# Changing a minibinder against a clostridial DUF2513 protein

The target, a DUF2513 domain-containing protein from Clostridia (possibly one domain of it): MNVNEKIISTKTELLETIKQGVNILDYIKDERDIDFVTNAIVIEKNDEDSYYEETAEIVFKSILYYVLFTDGETKTLNRCKEIAKYGINGIDGINKIRDLVANEERANILFKPVEIASEATAKAVFEKLNERLSKI

The starting binder, 67 residues long: MPRRLRRAARRGTLTPAERAEFIRRVVAYLADDDGPPRPIDIPPDDPEGRRLFLQATRLYLAERRRR

Co-folded model of the target and the binder:
């Protein structure tokens, strides 16, 4: 991922760039950059059961596609965090996110895994996602 | 998802054929605009159900990446 002619290629470098106040969404050019960002923020690889972590990454990717490609949206990580927080409020909050992402094709595809899950399962996914997003 | 498959997943007694059927059904639910008739309940204490759901998710997303 290229940020002002500097190649950011590790989780540590990305997190440092975010802490410096850079809006990293401005520098996303393609799907590889999206995959790098969501993996670096959400995946810690310390869990023997990766379902919640990997599904949380997919949900974050859904939110990121929505924010990046929807006209009129605020293209920031803080906006992504705001949207992700809706999901810890149960089915009403999850449905709010569903309604947001429905109009962006990739975001809609990526939301299906959490959408078809029970409320309890989806809530646990959003709790994992919000835990990861609270660190940045 | 049939009750027999959900019960077997919670118990950890799915046969290879039942695991394949579980995965096929989840992939179909993901691909269906209407989704499943009931939400798929995979409680926090069902490691096999979570693993199969994730495997189905990976297959579904891999297919959709090539559109």
């Amino acid at each position: 991922m290229n940020v002002n002619e500097k190649i950011i290629s590790t989780k540590t470098e990305l997190l440092e760039t975010i802490k410096q106040g850079v809006n990293i969404l401005d520098y996303i050019k393609d799907e590889r950059d999206i995959d790098f960002v969501t993996n670096a923020i959400v995946i810690e690889k310390n869990d023997e059961d990766s379902y919640y972590e990997e599904t949380a990454e997919i949900v974050f990717k859904s939110i990121l596609y929505y924010v990046l490609f929807t006209d009129g949206e605020t293209k920031t990580l803080n906006r992504c965090k705001e949207i992700a927080k809706y999901g810890i409020n149960g089915i009403d909050g999850i449905n709010k996110i569903r309604d947001l992402v429905a109009n962006e094709e990739r975001a809609n595809i990526l939301f299906k895994p959490v959408e078809i899950a029970s409320e309890a399962t989806a809530k646990a996914v959003f709790e994992k996602l919000n835990e990861r997003l609270s660190k940045i | 998802m049939p009750r027999r498959l959900r019960r077997a997943a919670r118990r950890g007694t799915l046969t290879p054929a039942e695991r394949a059927e579980f995965i096929r059904r989840v992939v179909a639910y993901l691909a269906d605009d209407d989704g499943p008739p009931r939400p798929i309940d995979i409680p926090p204490d069902d490691p096999e159900g979570r693993r199969l759901f994730l495997q189905a998710t990976r297959l579904y997303l891999a297919e959709r990446r090539r559109r």

The site is largely helical. The binder's second helix and the long loop after it meet the target between Lys112 and Thr121. Its third helix crosses target Tyr51, Ile58, Ile109 and Leu110, near the acidic target residues Asp49, Glu54, Glu31 and Asp35.

All structures and binding effects here are computed, and none is measured. Each candidate is compared with the parent sequence, the best design so far, and its changes carry forward only where stated.

## The helices and the loop between them

Problem: What does Leu61→Ile do in the third helix?

Solution: The change is predicted to be tolerated, without gain. Both side chains rest against target Ile58 and Leu110, so this greasy patch seems indifferent to where the side chain branches.

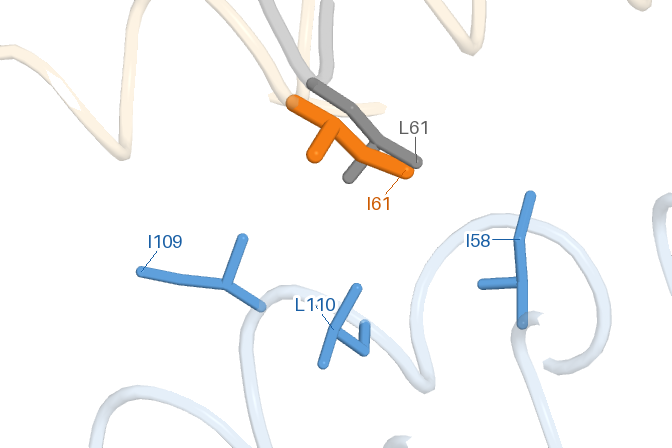
Leu61→Ile beside target Ile58, Ile109 and Leu110, with the old side chain gray, the new one orange and target residues blue. These views use one predicted model apiece and draw its polar contacts as dashes; the text counts only contacts that most of the models share.

Problem: How does Val26→His/Ile42→Val/Arg50→Ile fare?

Solution: It is predicted to diminish binding greatly, and the binder finds no reliable placement. In the parent sequence, Val26 makes no lasting target contact, and Ile42 has a backbone hydrogen bond with target Thr121. Arg50 forms a salt bridge with target Asp49 and lies against target Tyr51 and Tyr52. Isoleucine cannot supply that charge, though any of the changes could contribute.

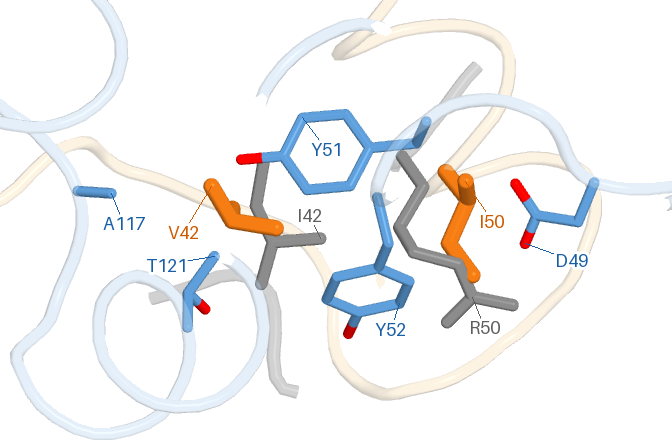
Arg50→Ile and Ile42→Val laid onto the parent's pose, with target Asp49, Tyr51, Tyr52 and Thr121.

Problem: What comes of a larger ring, Tyr29→Trp, in the second helix?

Solution: Predicted binding is essentially unchanged. Either ring only grazes target Lys112 and Ile116, so the extra surface probably has little to grip.

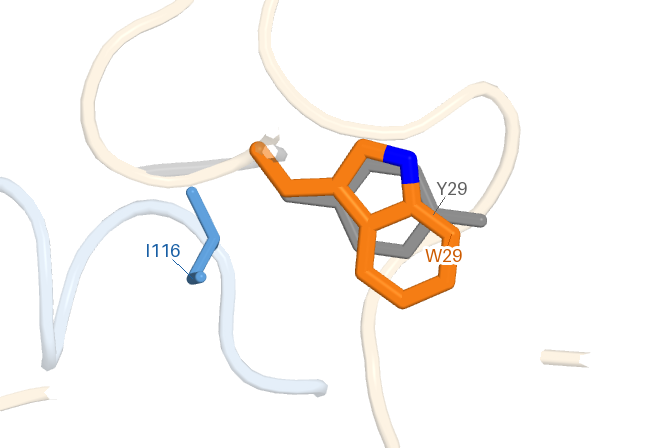
Tyr29→Trp with target Ile116.

Problem: And Asp41→Ser/Tyr60→Asp?

Solution: This pair is predicted to be severely damaging, and the complex loses its defined arrangement. Asp41 hydrogen-bonds to target Ser118 in the parent sequence, while Tyr60 covers target Ile109 and Lys112 and bonds to the former's backbone. A short, charged aspartate seems a poor cover for isoleucine, but its effect cannot be separated from the serine's.

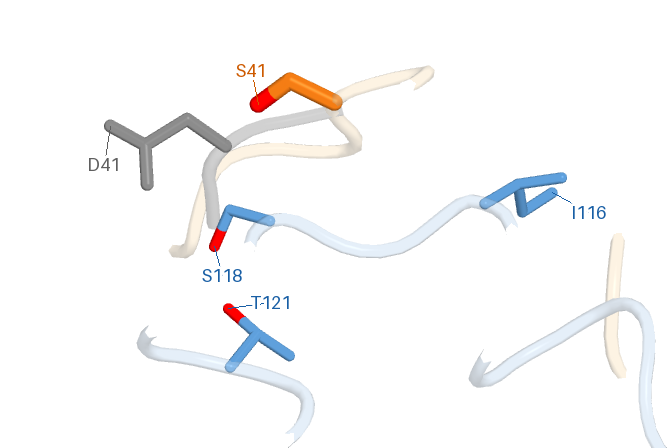
Asp41→Ser with target Ile116, Ser118 and Thr121.

Problem: What happens with Pro43→Gln/Phe53→His?

Solution: Together they are predicted to boost binding, and this candidate becomes the parent sequence. His53 keeps phenylalanine's contacts with target Tyr51 and Ile116, and its ring nitrogens allow hydrogen bonds to that tyrosine and the backbone of target Pro113. Gln43 brushes target Ser118, Ala120 and Thr121, where proline had no lasting contact.

The loop also shifts: binder Arg38 gains target Ile91, Ala117 and Ser118, while binder Ile40 and Asp41 lose hydrogen bonds to that serine. The histidine is an appealing explanation, but neither change is tested alone.

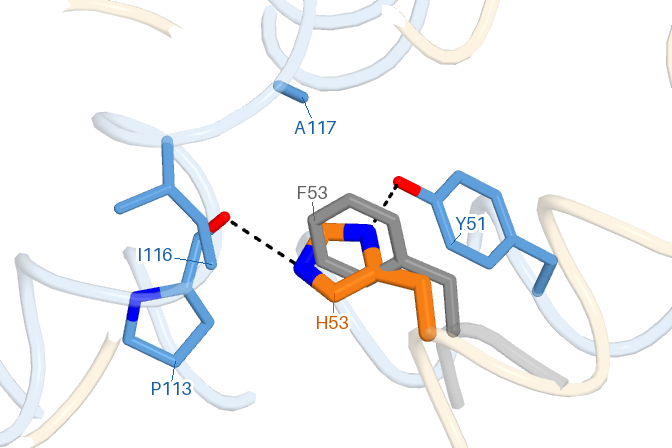
Phe53→His among target Tyr51, Pro113, Ile116 and Ala117.

## The loop and its neighbors

Problem: What follows from removing a side chain with Arg38→Gly?

Solution: The removal is predicted to be tolerated, with no advantage, so arginine stays. It spreads over target Ile91 and Ile116 through Glu119, whereas glycine makes a backbone hydrogen bond with target Glu115. The new bond may compensate, or the arginine's many contacts may be worth little.

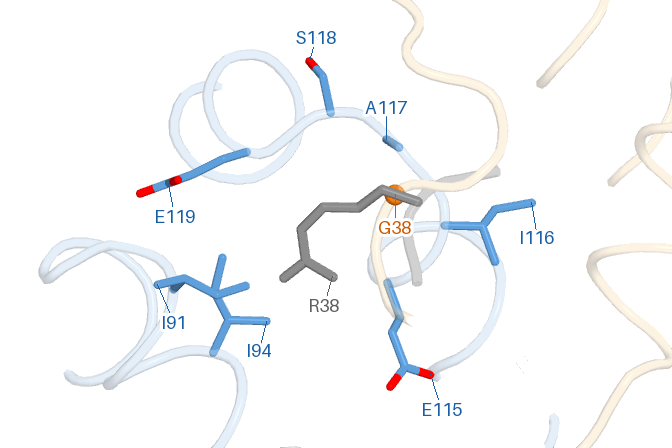
Arg38→Gly with target Ile91, Ile94 and Glu115 through Glu119.

Problem: How does the loop take Pro44→Phe?

Solution: Phenylalanine is predicted to diminish binding. Proline sits against target Ala120 and Thr121, but the larger ring moves to target Ala117, and binder Arg38 loses several contacts. Proline's compact, rigid shape may help seat this end of the loop.

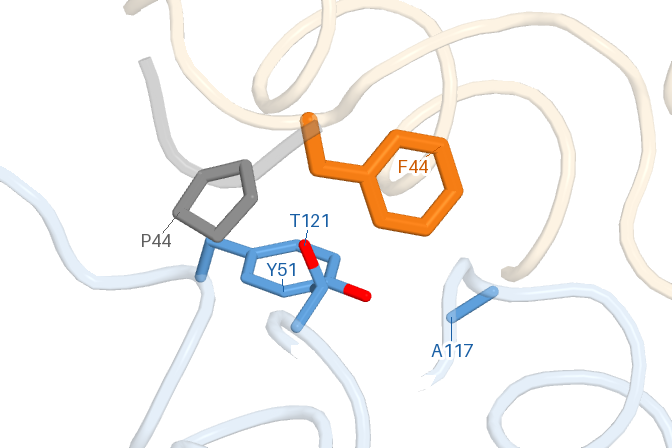
Pro44→Phe, with the old binder laid onto the new pose, near target Tyr51, Ala117 and Thr121.

Problem: What about Leu30→Phe, in the second helix?

Solution: The prediction is that it is damaging. Both residues touch target Lys112, Pro113 and Ile116, but with phenylalanine, binder Asp32 loses its backbone hydrogen bond to that lysine. Although binder Arg38 gains bonds elsewhere, the ring may fit this surface less well than leucine.

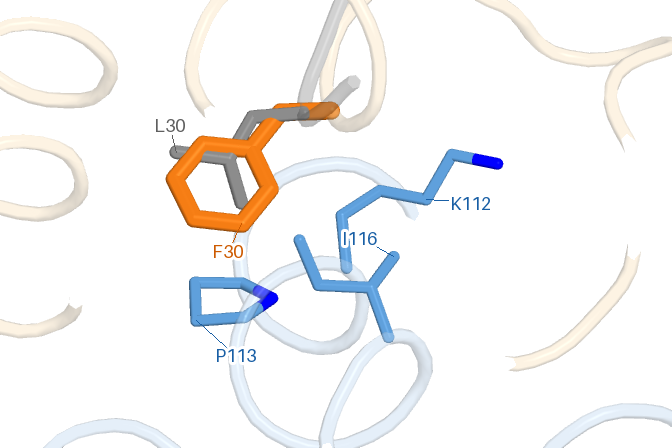
Leu30→Phe against target Lys112, Pro113 and Ile116.

## Charged positions and the loop

Problem: Where does Arg50→Glu/Arg58→Pro lead?

Solution: The pair is predicted to diminish binding drastically, leaving no dependable model of the complex. The arginines form salt bridges with target Asp49 and Glu54, respectively. Glutamate would face a like charge, and proline both removes a charge and tends to break helices. Either could suffice.

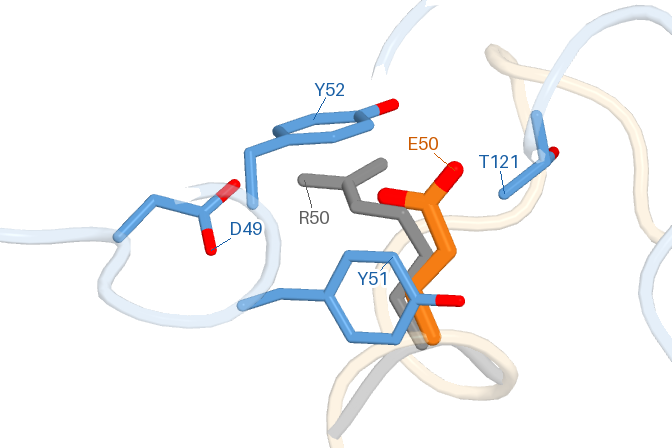
Arg50→Glu laid onto the parent's pose, with target Asp49, Tyr51, Tyr52 and Thr121.

Problem: What is the effect of Pro44→Asn/Arg50→Asp/Arg65→Glu?

Solution: It is predicted to be highly damaging, with the binder's position left uncertain. Arg50 and Arg65 pair with target Asp49 and Glu31 in the parent sequence, so both reversals plausibly turn attraction into repulsion. The proline that rests on target Ala120 and Thr121 goes too, which prevents singling out a cause.

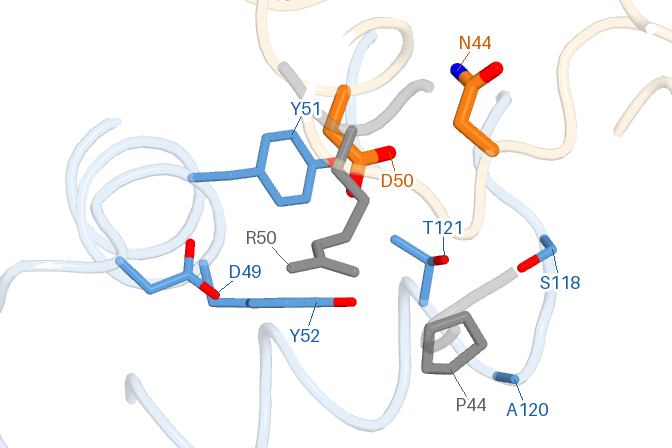
Arg50→Asp and Pro44→Asn with target Asp49, Tyr51, Tyr52, Ser118, Ala120 and Thr121.

Problem: How about Tyr29→Leu/Pro39→Ala/Arg64→Glu?

Solution: This combination is predicted to be advantageous and becomes the parent sequence. Pro39 simply leans on target Ile116, while Ala39 makes a backbone hydrogen bond with it; unlike proline, alanine has an amide hydrogen to offer. Binder Arg38 and Ile42 gain backbone bonds to target Glu115 and Ser118.

Leu29 remains peripheral. Glu64 keeps arginine's contact with target Ile109 but loses a backbone bond to target Arg106, whose charge it might nonetheless suit better. Improved loop pairing could explain the gain, though no change is isolated.

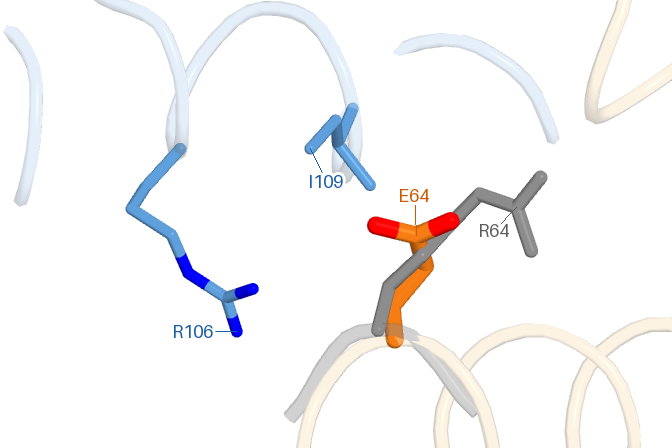
Arg64→Glu near target Arg106 and Ile109.

## Around target Pro113 and Ile116

Problem: What does Leu30→Tyr do?

Solution: Tyrosine is predicted to diminish binding sharply. It retains leucine's contacts with target Lys112, Pro113 and Ile116 and adds a backbone hydrogen bond to the lysine, while binder Pro37 and Arg38 lose target Glu115 and Glu119, respectively. These small differences hardly explain so large a drop, but the phenylalanine result also suggests that rings fit poorly here.

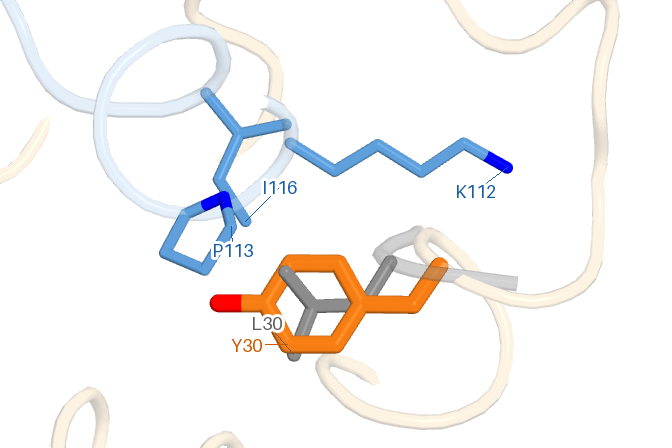
Leu30→Tyr against target Lys112, Pro113 and Ile116.

Problem: How does Leu29→Ile/Arg38→Leu/Thr57→Phe compare?

Solution: It is predicted to be very damaging. Ile29 drifts from the target, and Leu38 trades arginine's broad reach for target Glu115 and Ile116. Thr57 touches just target Pro113, whereas Phe57 also reaches target Ile58, Leu110 and Lys112. Meanwhile binder Leu30 loses that proline, and binder Asp32 its bond to the lysine. The ring may crowd out its neighbors, although the other changes could share the cost.

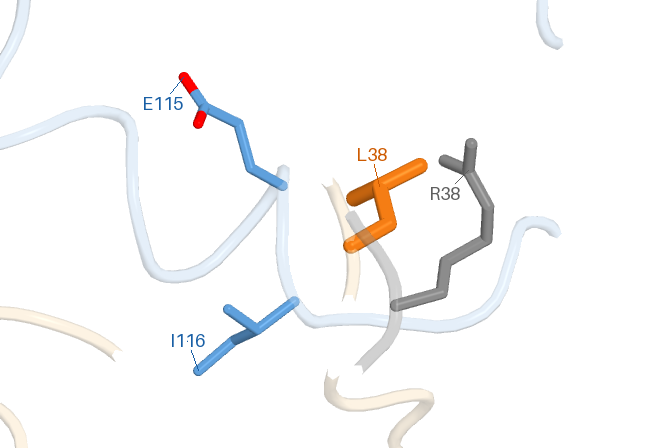
Arg38→Leu, with the old binder laid onto the new pose, beside target Glu115 and Ile116.

Problem: What results from Leu30→Trp/Pro37→Tyr/Tyr60→Leu?

Solution: These changes are predicted to diminish binding greatly. Trp30 exchanges target Ile116 for Ile109, Tyr37 moves from target Glu115 to Ile116, and Leu60 loses tyrosine's hold on target Ile109. Binder Asp32 and Arg38 also lose backbone bonds. The result fits the trouble with rings at position 30 without isolating it.

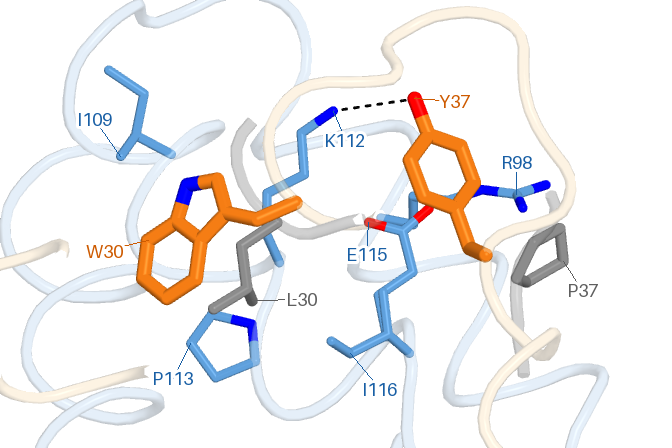
Leu30→Trp and Pro37→Tyr with target Arg98, Ile109, Lys112, Pro113, Glu115 and Ile116.

Problem: What does a longer side chain, Ala39→Met, bring?

Solution: Methionine is predicted to be damaging. It touches target Ile116, Ala117 and Ser118, but alanine's backbone bond to the isoleucine disappears, as does binder Arg38's bond to target Glu115. A new salt bridge between binder Asp33 and target Lys112 does not make up the difference. Backbone pairing appears to matter more here than side-chain coverage.

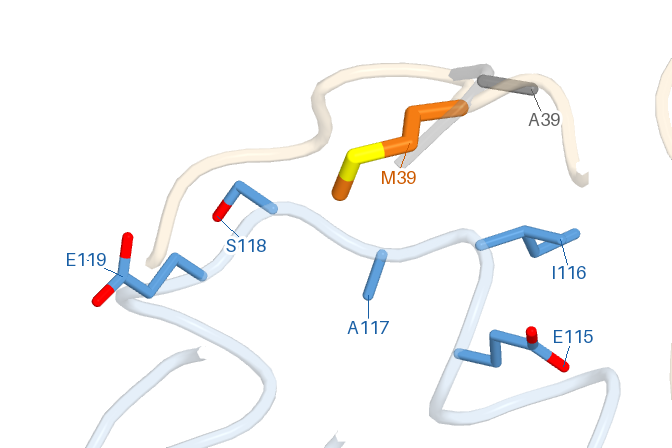
Ala39→Met beside target Glu115 through Glu119.

Problem: What happens with Leu30→Lys/Arg50→Lys?

Solution: The pair is predicted to be severely damaging, and no trustworthy binding arrangement emerges. Lys30 would put a positive charge where leucine meets target Lys112, Pro113 and Ile116. Lys50 keeps the charge that suits target Asp49 but lacks arginine's flat end group for lying against target Tyr51 and Tyr52. Either loss, or both, could be responsible.

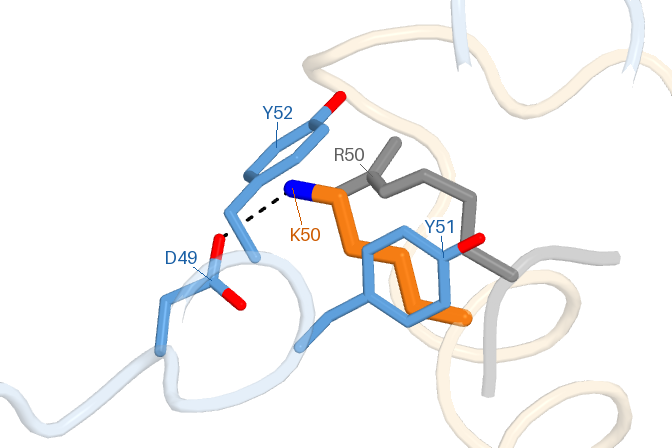
Arg50→Lys with target Asp49, Tyr51 and Tyr52.

Problem: What does Ile40→Leu do in the loop?

Solution: Leucine is predicted to boost binding, and the change is kept. Both residues lie against target Ile116 and pair with its backbone. Now binder Asp41 bonds to that backbone too, while binder Pro37 and His53 give up close contact with target Glu115 and Pro113, respectively. Moving the branch away from the main chain may let the loop settle more closely.

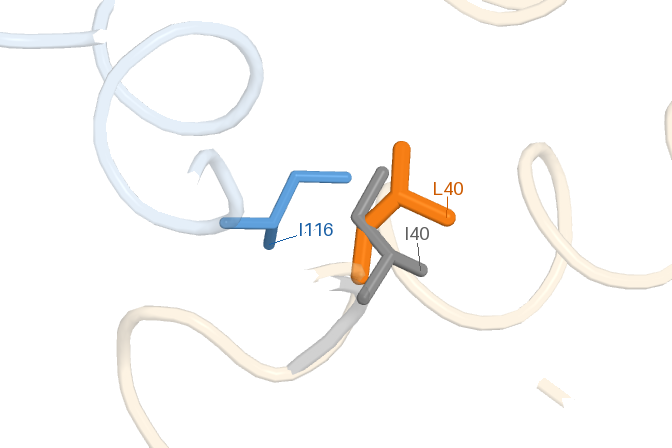
Ile40→Leu against target Ile116.

## The whole interface

The best design carries Tyr29→Leu/Pro39→Ala/Ile40→Leu/Pro43→Gln/Phe53→His/Arg64→Glu. It is predicted to bind far better than the starting binder, with a confidently modelled interface.

Its sequence: MPRRLRRAARRGTLTPAERAEFIRRVVALLADDDGPPRALDIQPDDPEGRRLHLQATRLYLAEERRR

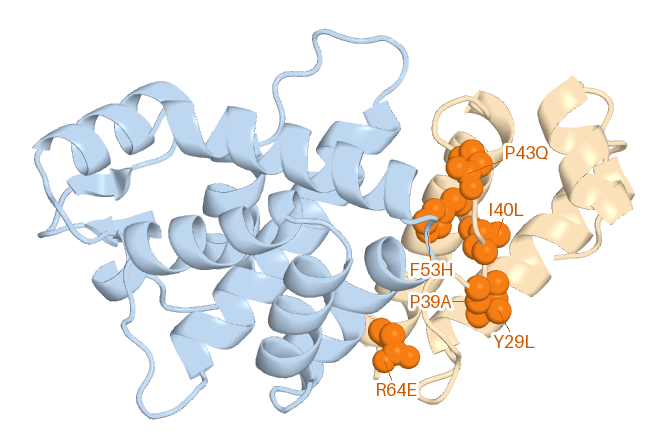
The final complex, with the target pale blue, the binder pale orange and side chains that differ from the start as orange spheres.

The predictions favor a loop whose backbone pairs with the target from Glu115 to Ser118, especially at Ile116. That means a small residue at binder position 39, leucine at 40 and proline at 44. Binder Leu30 suits target Lys112, Pro113 and Ile116, and aromatic replacements are best avoided even when they keep those contacts.

Along the binder's third helix, the favored design has a polar ring at 53 beside target Tyr51, a small threonine at 57, tyrosine at 60 over target Ile109, and a branched hydrophobic residue at 61. Binder arginines at 50, 58 and 65 face the target's acidic residues. The case for keeping these is indirect, since apart from position 61 they change only in combinations, but every candidate that replaces Arg50 loses its defined placement.

Binder positions 29 and 38 allow more freedom. Elsewhere, the predictions favor preserving complementary charges and backbone hydrogen bonds over adding bulk merely to touch more of the target.